Designing a minibinder against PhoU

The target is the bacterial phosphate-specific transport system accessory protein PhoU.

Target sequence: MLVSLESLGRHTIQMLHDVLDAFARMDIDEAVRIYREDKKVDQEYEGIVRQLMTYMMEDSRTIPSVLTALFCARSIERIGDRCQNICEFIFYYVKGQDFRHVGGDELDKLLAGKDSDK

Starting binder sequence: MSIKEEVEELKKEYDKVIDKKKISDKDVKEAKESIKVIEELMKKADDEETKLELKWLKIFFLLLVAEGEGGTKEEPKEALKELKKELKKLQ

Structure prediction before any mutation:
Amino acid sequence: MLVSLESLGRHTIQMLHDVLDAFARMDIDEAVRIYREDKKVDQEYEGIVRQLMTYMMEDSRTIPSVLTALFCARSIERIGDRCQNICEFIFYYVKGQDFRHVGGDELDKLLAGKDSDK
Amino acid sequence: MSIKEEVEELKKEYDKVIDKKKISDKDVKEAKESIKVIEELMKKADDEETKLELKWLKIFFLLLVAEGEGGTKEEPKEALKELKKELKKLQ
């Protein structure tokens, strides 16, 4: 197992713990932080895919193991996307609107407000 | 039916919901059924790769159940407890 895949898994597990706690409390501040954090998960995933492709190109005997690792990496990345969906539910509940239908401007305004407070 | 074939059937259920935005009561019910199948397969699996795939599938379906139940304001406590338990095994 690649060290990078283990790191992605731990990162996503921590993010999942955080989002479930934020969901129980309807904590919009934490939801904003987690929403931003998923971009790092996406970047880690992309790096792992490149590493796995390199392994297959260097040694075709690795293909079965690489396919398992790719499935796990993709599943981990999709869990991050579900965490983002939960963050959007929190935004909707607290702000009374669905950001997905209004577009990114409302989310940007929410994030800009959080940045100005910090 | 081989364990590998059963895992491929689980992956078909996974593919149906992997990108779905709205999680229905039917989706929750099917996810709970998939979790039970996963638990049985984990008892039978003899290779680490299959066990790893099953663990991540279980986490995904537990999250889907928690998301779907949370959207109705019901307390998703059992799914959250199981999810946190599974997450600790991976840390």

Every structure and outcome here is a computer prediction, with nothing measured in the lab.

Consequence of D19Q in the starting binder: greatly weakened predicted binding. The binder's Asp19 sits in a loop and forms a salt bridge with PhoU's Arg78. With neutral glutamine there, the binder has no reliable placement on the target, which suggests that the charge pair matters. The starting design remains the current lead.

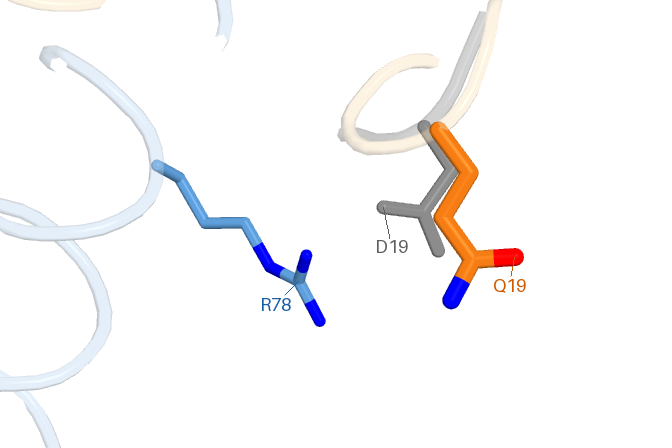
D19Q beside PhoU's Arg78, with the old side chain in gray, the new one in orange and the target in blue. Dashes in these pictures mark polar contacts in a single prediction; the text goes by what most predictions agree on, which may be fewer bonds.

Here's the takeaway for S2D/I18V/D19E/K21E: predicted binding deteriorates sharply. All four substitutions fall in binder loops, where Ile18 and Asp19 meet the target's Arg78, while the binder's Ser2 and Lys21 make little or no contact. Glutamate keeps the negative charge at position 19, yet no convincing complex forms. Its extra length may be a problem, but the other substitutions could also be responsible.

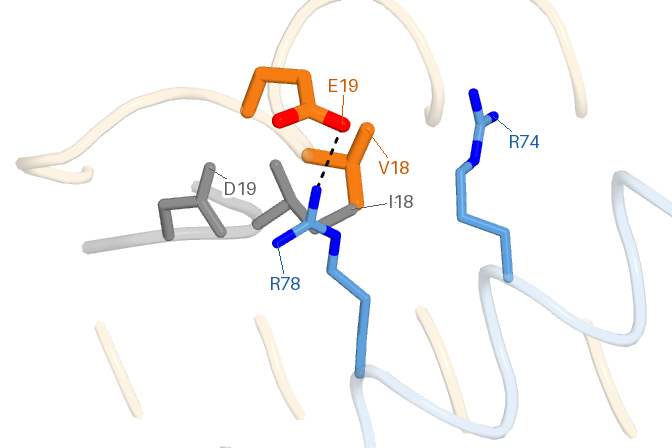
I18V and D19E with the target's Arg74 and Arg78.

The I18K mutant is assessed next, and its modelled binding is on par with that of the current lead. Lysine rests against PhoU's Arg78 as isoleucine does, perhaps using the hydrocarbon part of its side chain. The binder's Tyr14 loses its hydrogen bond to the target's Ser75 at no apparent net cost. The substitution is not kept.

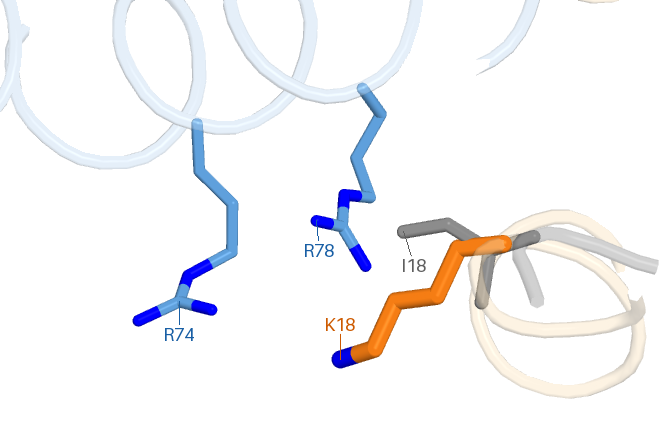
I18K with the target's Arg74 and Arg78.

Consequence of D19K: much weaker computed binding. A positive side chain replaces the salt-bridge partner of PhoU's Arg78, and the binding mode becomes uncertain. Repulsion may contribute, but since neutral glutamine also fares badly, losing the aspartate is the simpler explanation.

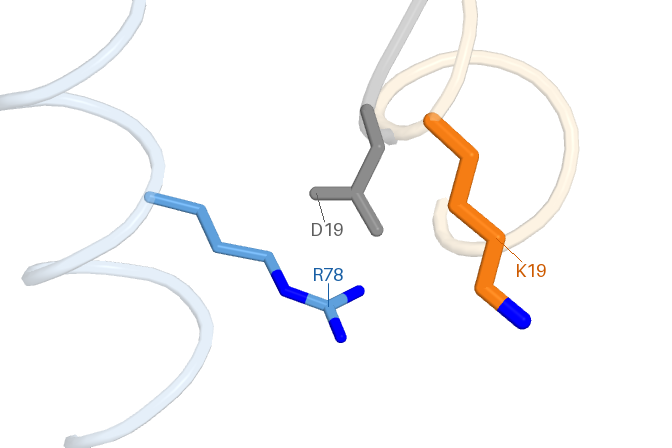
D19K beside the target's Arg78.

The takeaway for K11E/Y14E/K21E/E53S: expected binding falls steeply. In the current lead, Lys11 and Tyr14 of helix 1 and Glu53 of helix 3 all lie against the target's Phe71. The mutant cannot be placed with confidence. Disturbing the cover over that aromatic ring is a plausible cause, though no single substitution can be blamed.

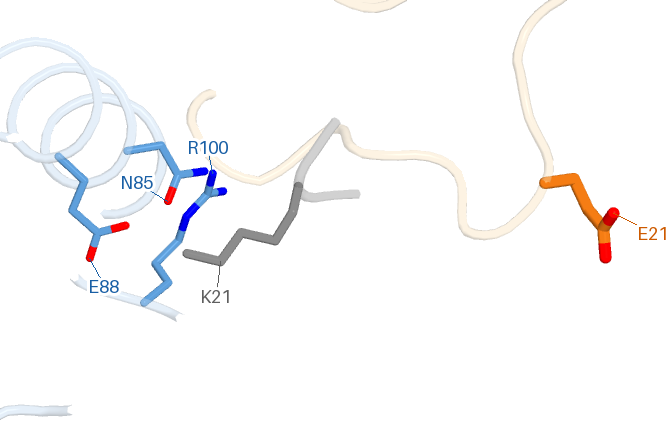
K21E, with the mutant overlaid on the earlier pose, near the target's Asn85, Glu88 and Arg100.

For the Y14H mutant, predicted binding is far stronger than that of the current lead. Like tyrosine, histidine at this helix 1 position touches PhoU's Phe71 and Ser75 and hydrogen-bonds to the serine, so the contacts alone do not explain the gain. The smaller polar ring may simply fit more comfortably. This mutant becomes the current lead.

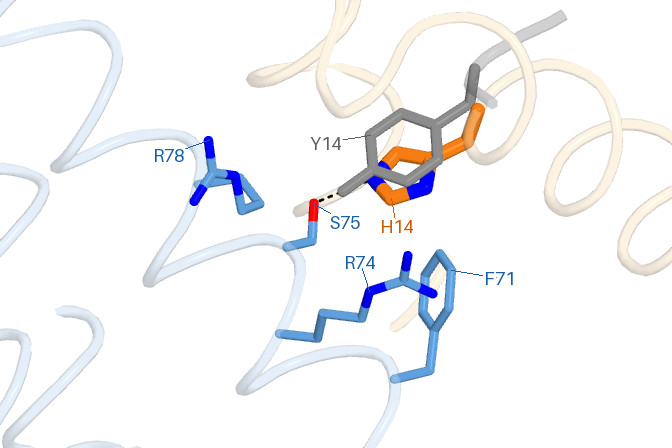
Y14H among the target's Phe71, Arg74, Ser75 and Arg78.

Consequence of H14F: a large loss of predicted binding. Phenylalanine still touches the target's Phe71 and Ser75 and also reaches Arg78, but its ring cannot hydrogen-bond to the serine. A backbone hydrogen bond between the binder's Ile18 and PhoU's Arg82 also disappears. Taken together, the tyrosine, histidine and phenylalanine results suggest that this spot prefers a ring that is both compact and polar.

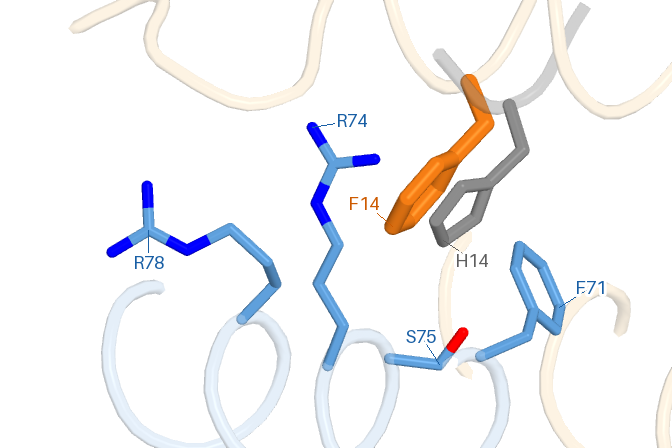
H14F among the target's Phe71, Arg74, Ser75 and Arg78.

Here's the takeaway for L83R: modelled binding deteriorates badly. Leu83, on the binder's helix 4, nestles against PhoU's Leu20, whereas arginine finds no consistent partner on the target. A long, charged side chain is probably a poor match for this greasy patch.

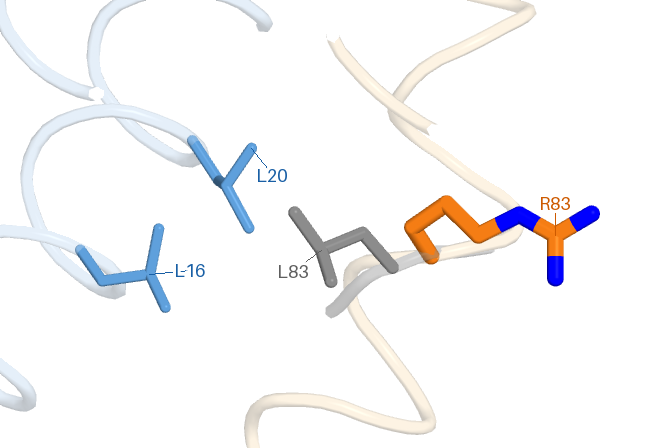
L83R with the target's Leu16 and Leu20.

With L87F, computed binding is far weaker than that of the current lead. Leucine at this helix 4 position touches the target's Leu16, and phenylalanine adds its Ile13 and His17. Elsewhere, however, the binder's Glu67 stops packing against PhoU's Arg82. The bulkier ring may shift the binder out of its best fit, so more local contact need not mean a better interface.

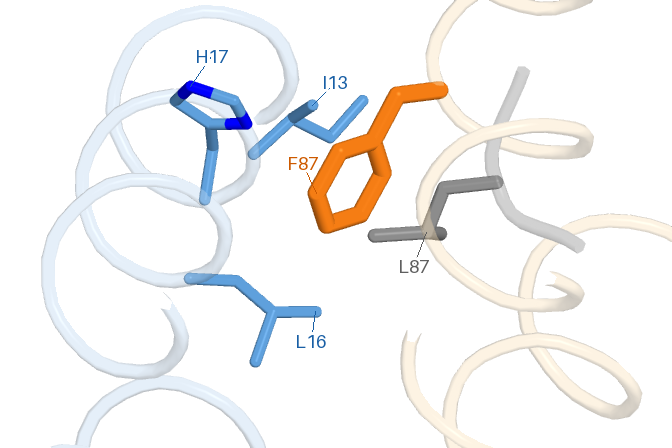
L87F, with the old binder overlaid on the new pose, beside the target's Ile13, Leu16 and His17.

Consequence of I18V/E53L/I59H/K73R: greatly weakened predicted binding, with no dependable docking arrangement. On the binder's helix 3, Glu53 hydrogen-bonds to the target's Thr68, and Ile59 lies against the target's Ile13 and Ile79. Leucine cannot make that side-chain bond, and histidine brings polarity to a hydrophobic contact. Either could hurt, but their effects cannot be separated from those of the two loop substitutions.

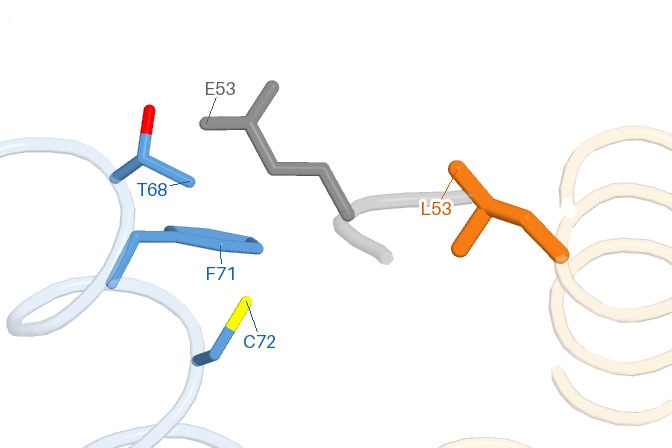
E53L, with the mutant overlaid on the earlier pose, near the target's Thr68, Phe71 and Cys72.

The takeaway for I18A: expected binding holds steady. Alanine gives up contact with PhoU's Arg74 but still touches Arg78 and keeps the backbone hydrogen bond to Arg82. Other packing contacts come and go along binder helices 3 and 4. A large side chain seems unnecessary at this loop position, and the current lead stays as it is.

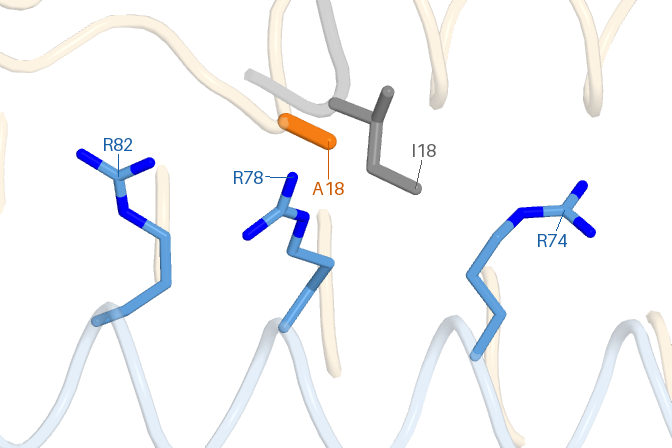
I18A with the target's Arg74, Arg78 and Arg82.

Next is the L80F mutant, whose predicted binding is stronger than that of the current lead. Both side chains reach from helix 4 to the target's Leu20, Phe23 and Ile86. The partners are unchanged, but the broader aromatic ring may fill this hydrophobic patch more completely. L80F is carried forward alongside Y14H.

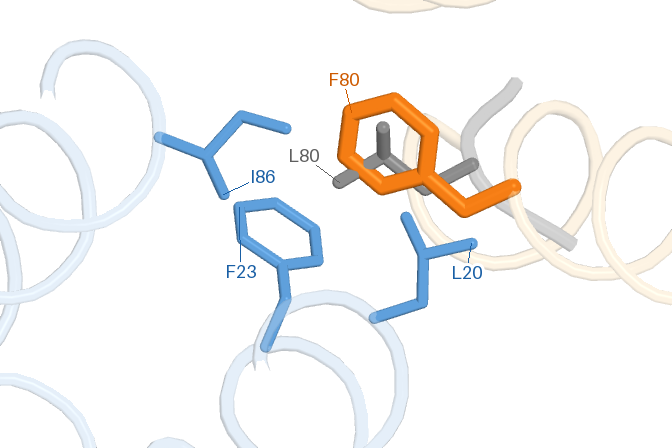
L80F with the target's Leu20, Phe23 and Ile86.

Consequence of G71K: essentially preserved binding in the prediction. Neither glycine nor lysine at this helix 3 position makes a stable contact with PhoU, which probably explains the indifference. The binder's Leu52 loses touch with the target's Met1 without an evident penalty. The current lead is unchanged.

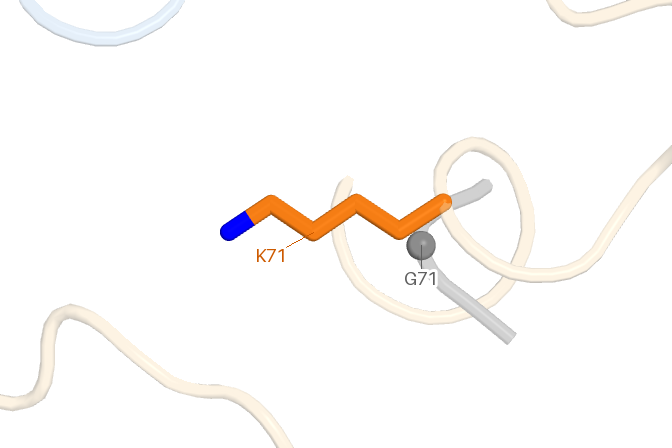
G71K, with no target residue near enough to be drawn.

Here's the takeaway for K77A: computed binding stays about level. Lys77, on the binder's helix 4, leans on the target's Phe23, and alanine loses that contact. The interaction appears to be dispensable, but removing it brings no clear benefit, so the current lead keeps its lysine.

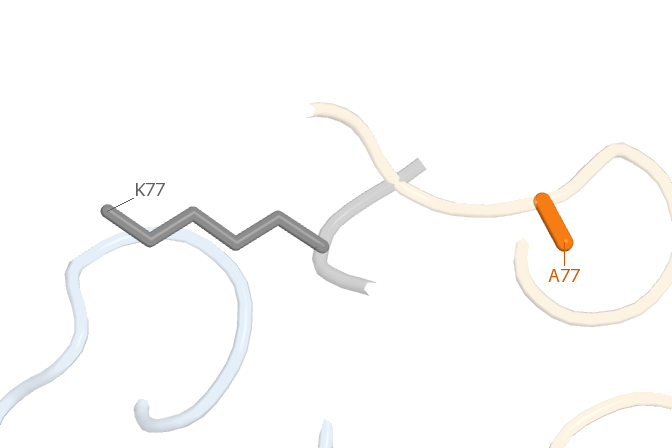
K77A, with the old binder overlaid on the new pose and no target residue near enough to be drawn.

For I18A/L63V/G71K/Q91E, modelled binding is stronger than that of the current lead. The binder's Ala18 keeps only its contact with PhoU's Arg78. On helix 3, Val63 holds on to the target's Leu16 and Arg82 but lets go of Ile79, and the binder's Lys71 now reaches the target's Phe89. At the binder's tail, Glu91 loses the hydrogen bond that glutamine makes to PhoU's His17 and only grazes its Ile13.

The effects spread further: the binder's Asp15 takes over from Asp19 in a salt bridge with the target's Arg74, and the binder's Phe60 gains packing against the target's Arg78 and Arg82. I18A and G71K are each about neutral alone, so the gain may come from L63V, Q91E or the combination. All four substitutions join the current lead.

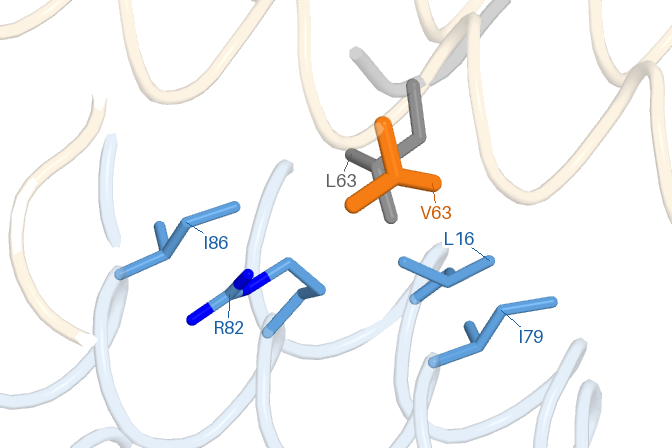
L63V among the target's Leu16, Ile79, Arg82 and Ile86.

Consequence of K20E/K21E/W56K/P76L: much weaker predicted binding, with no trustworthy bound structure. Trp56, on the binder's helix 3, spans PhoU's Gly9, Ile13, Cys72, Ile76 and Ile79, a nonpolar surface unlikely to welcome lysine. K21E also reverses the charge that pairs with the target's Glu88, and P76L alters a residue nestled against the target's Phe23, Phe89 and Tyr93. Any of these could contribute to the drop.

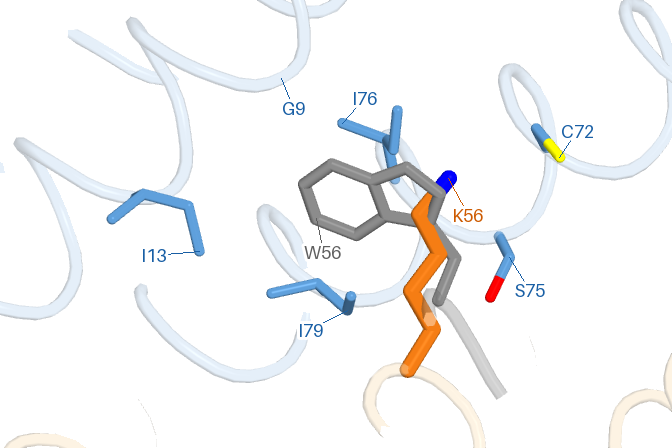
W56K, with the mutant overlaid on the earlier pose, among the target's Gly9, Ile13, Cys72, Ser75, Ile76 and Ile79.

The takeaway for D15N/K20W/F60E/F80K: expected binding deteriorates sharply. New salt bridges do form, from the binder's Glu60 to PhoU's Arg78 and from the binder's Lys80 to PhoU's Asp21. But position 80 loses the target's Phe23, Ile86 and Phe89, position 15 loses its bridge to the target's Arg74, and the binder's His14 leaves the target's Phe71 and Ser75. The new charge pairs apparently cannot cover these losses, although no substitution is isolated here.

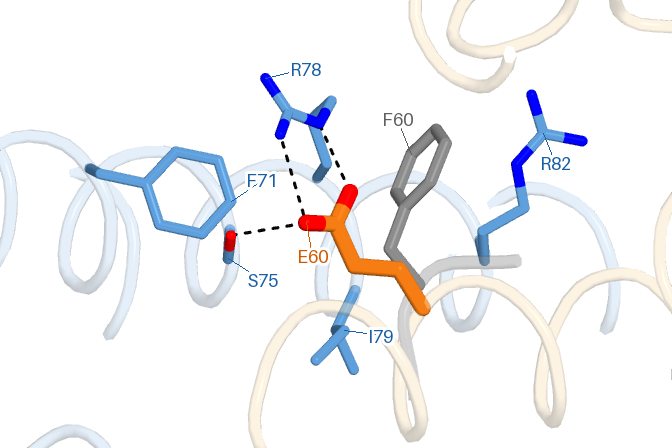
F60E among the target's Phe71, Ser75, Arg78, Ile79 and Arg82.

The best design of the series is Y14H/I18A/L63V/G71K/L80F/Q91E. Its interface is confidently modelled, and its predicted binding is far better than that of the starting design.

Final binder sequence: MSIKEEVEELKKEHDKVADKKKISDKDVKEAKESIKVIEELMKKADDEETKLELKWLKIFFLVLVAEGEGKTKEEPKEAFKELKKELKKLE

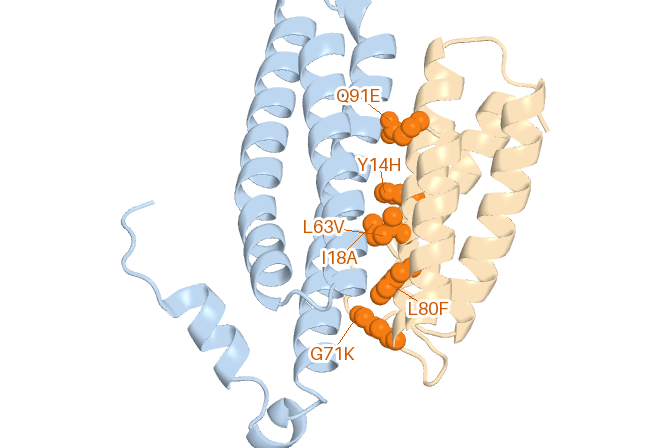
The whole final complex, with PhoU in pale blue, the binder in pale orange and the side chains that differ from the start as orange spheres.

The predictions favor a binder that lays well-fitted hydrophobic side chains along PhoU's helices. The binder's Trp56, Ile59 and Phe60 cover the area around the target's Ile79, while the binder's Phe80, Leu83 and Leu87 follow the target's Leu16, Leu20 and Phe23. Size preferences are local: phenylalanine beats leucine at position 80, but leucine does far better at 87. Charged replacements in this core are best avoided, a lesson that is direct at 83 and only suggested by combined mutants at 56, 60 and 80.

Around that core, the predictions favor specific polar partners. Binder position 14 does best with histidine against PhoU's Phe71 and Ser75, well ahead of tyrosine or phenylalanine. Position 19 calls for aspartate facing PhoU's Arg78, with glutamine and lysine both costly. The binder's Asp15, Lys21, Glu67 and Lys84 also meet opposite charges on the target, though none is tested alone. Positions 18, 71 and 77 appear to leave the most room for variation.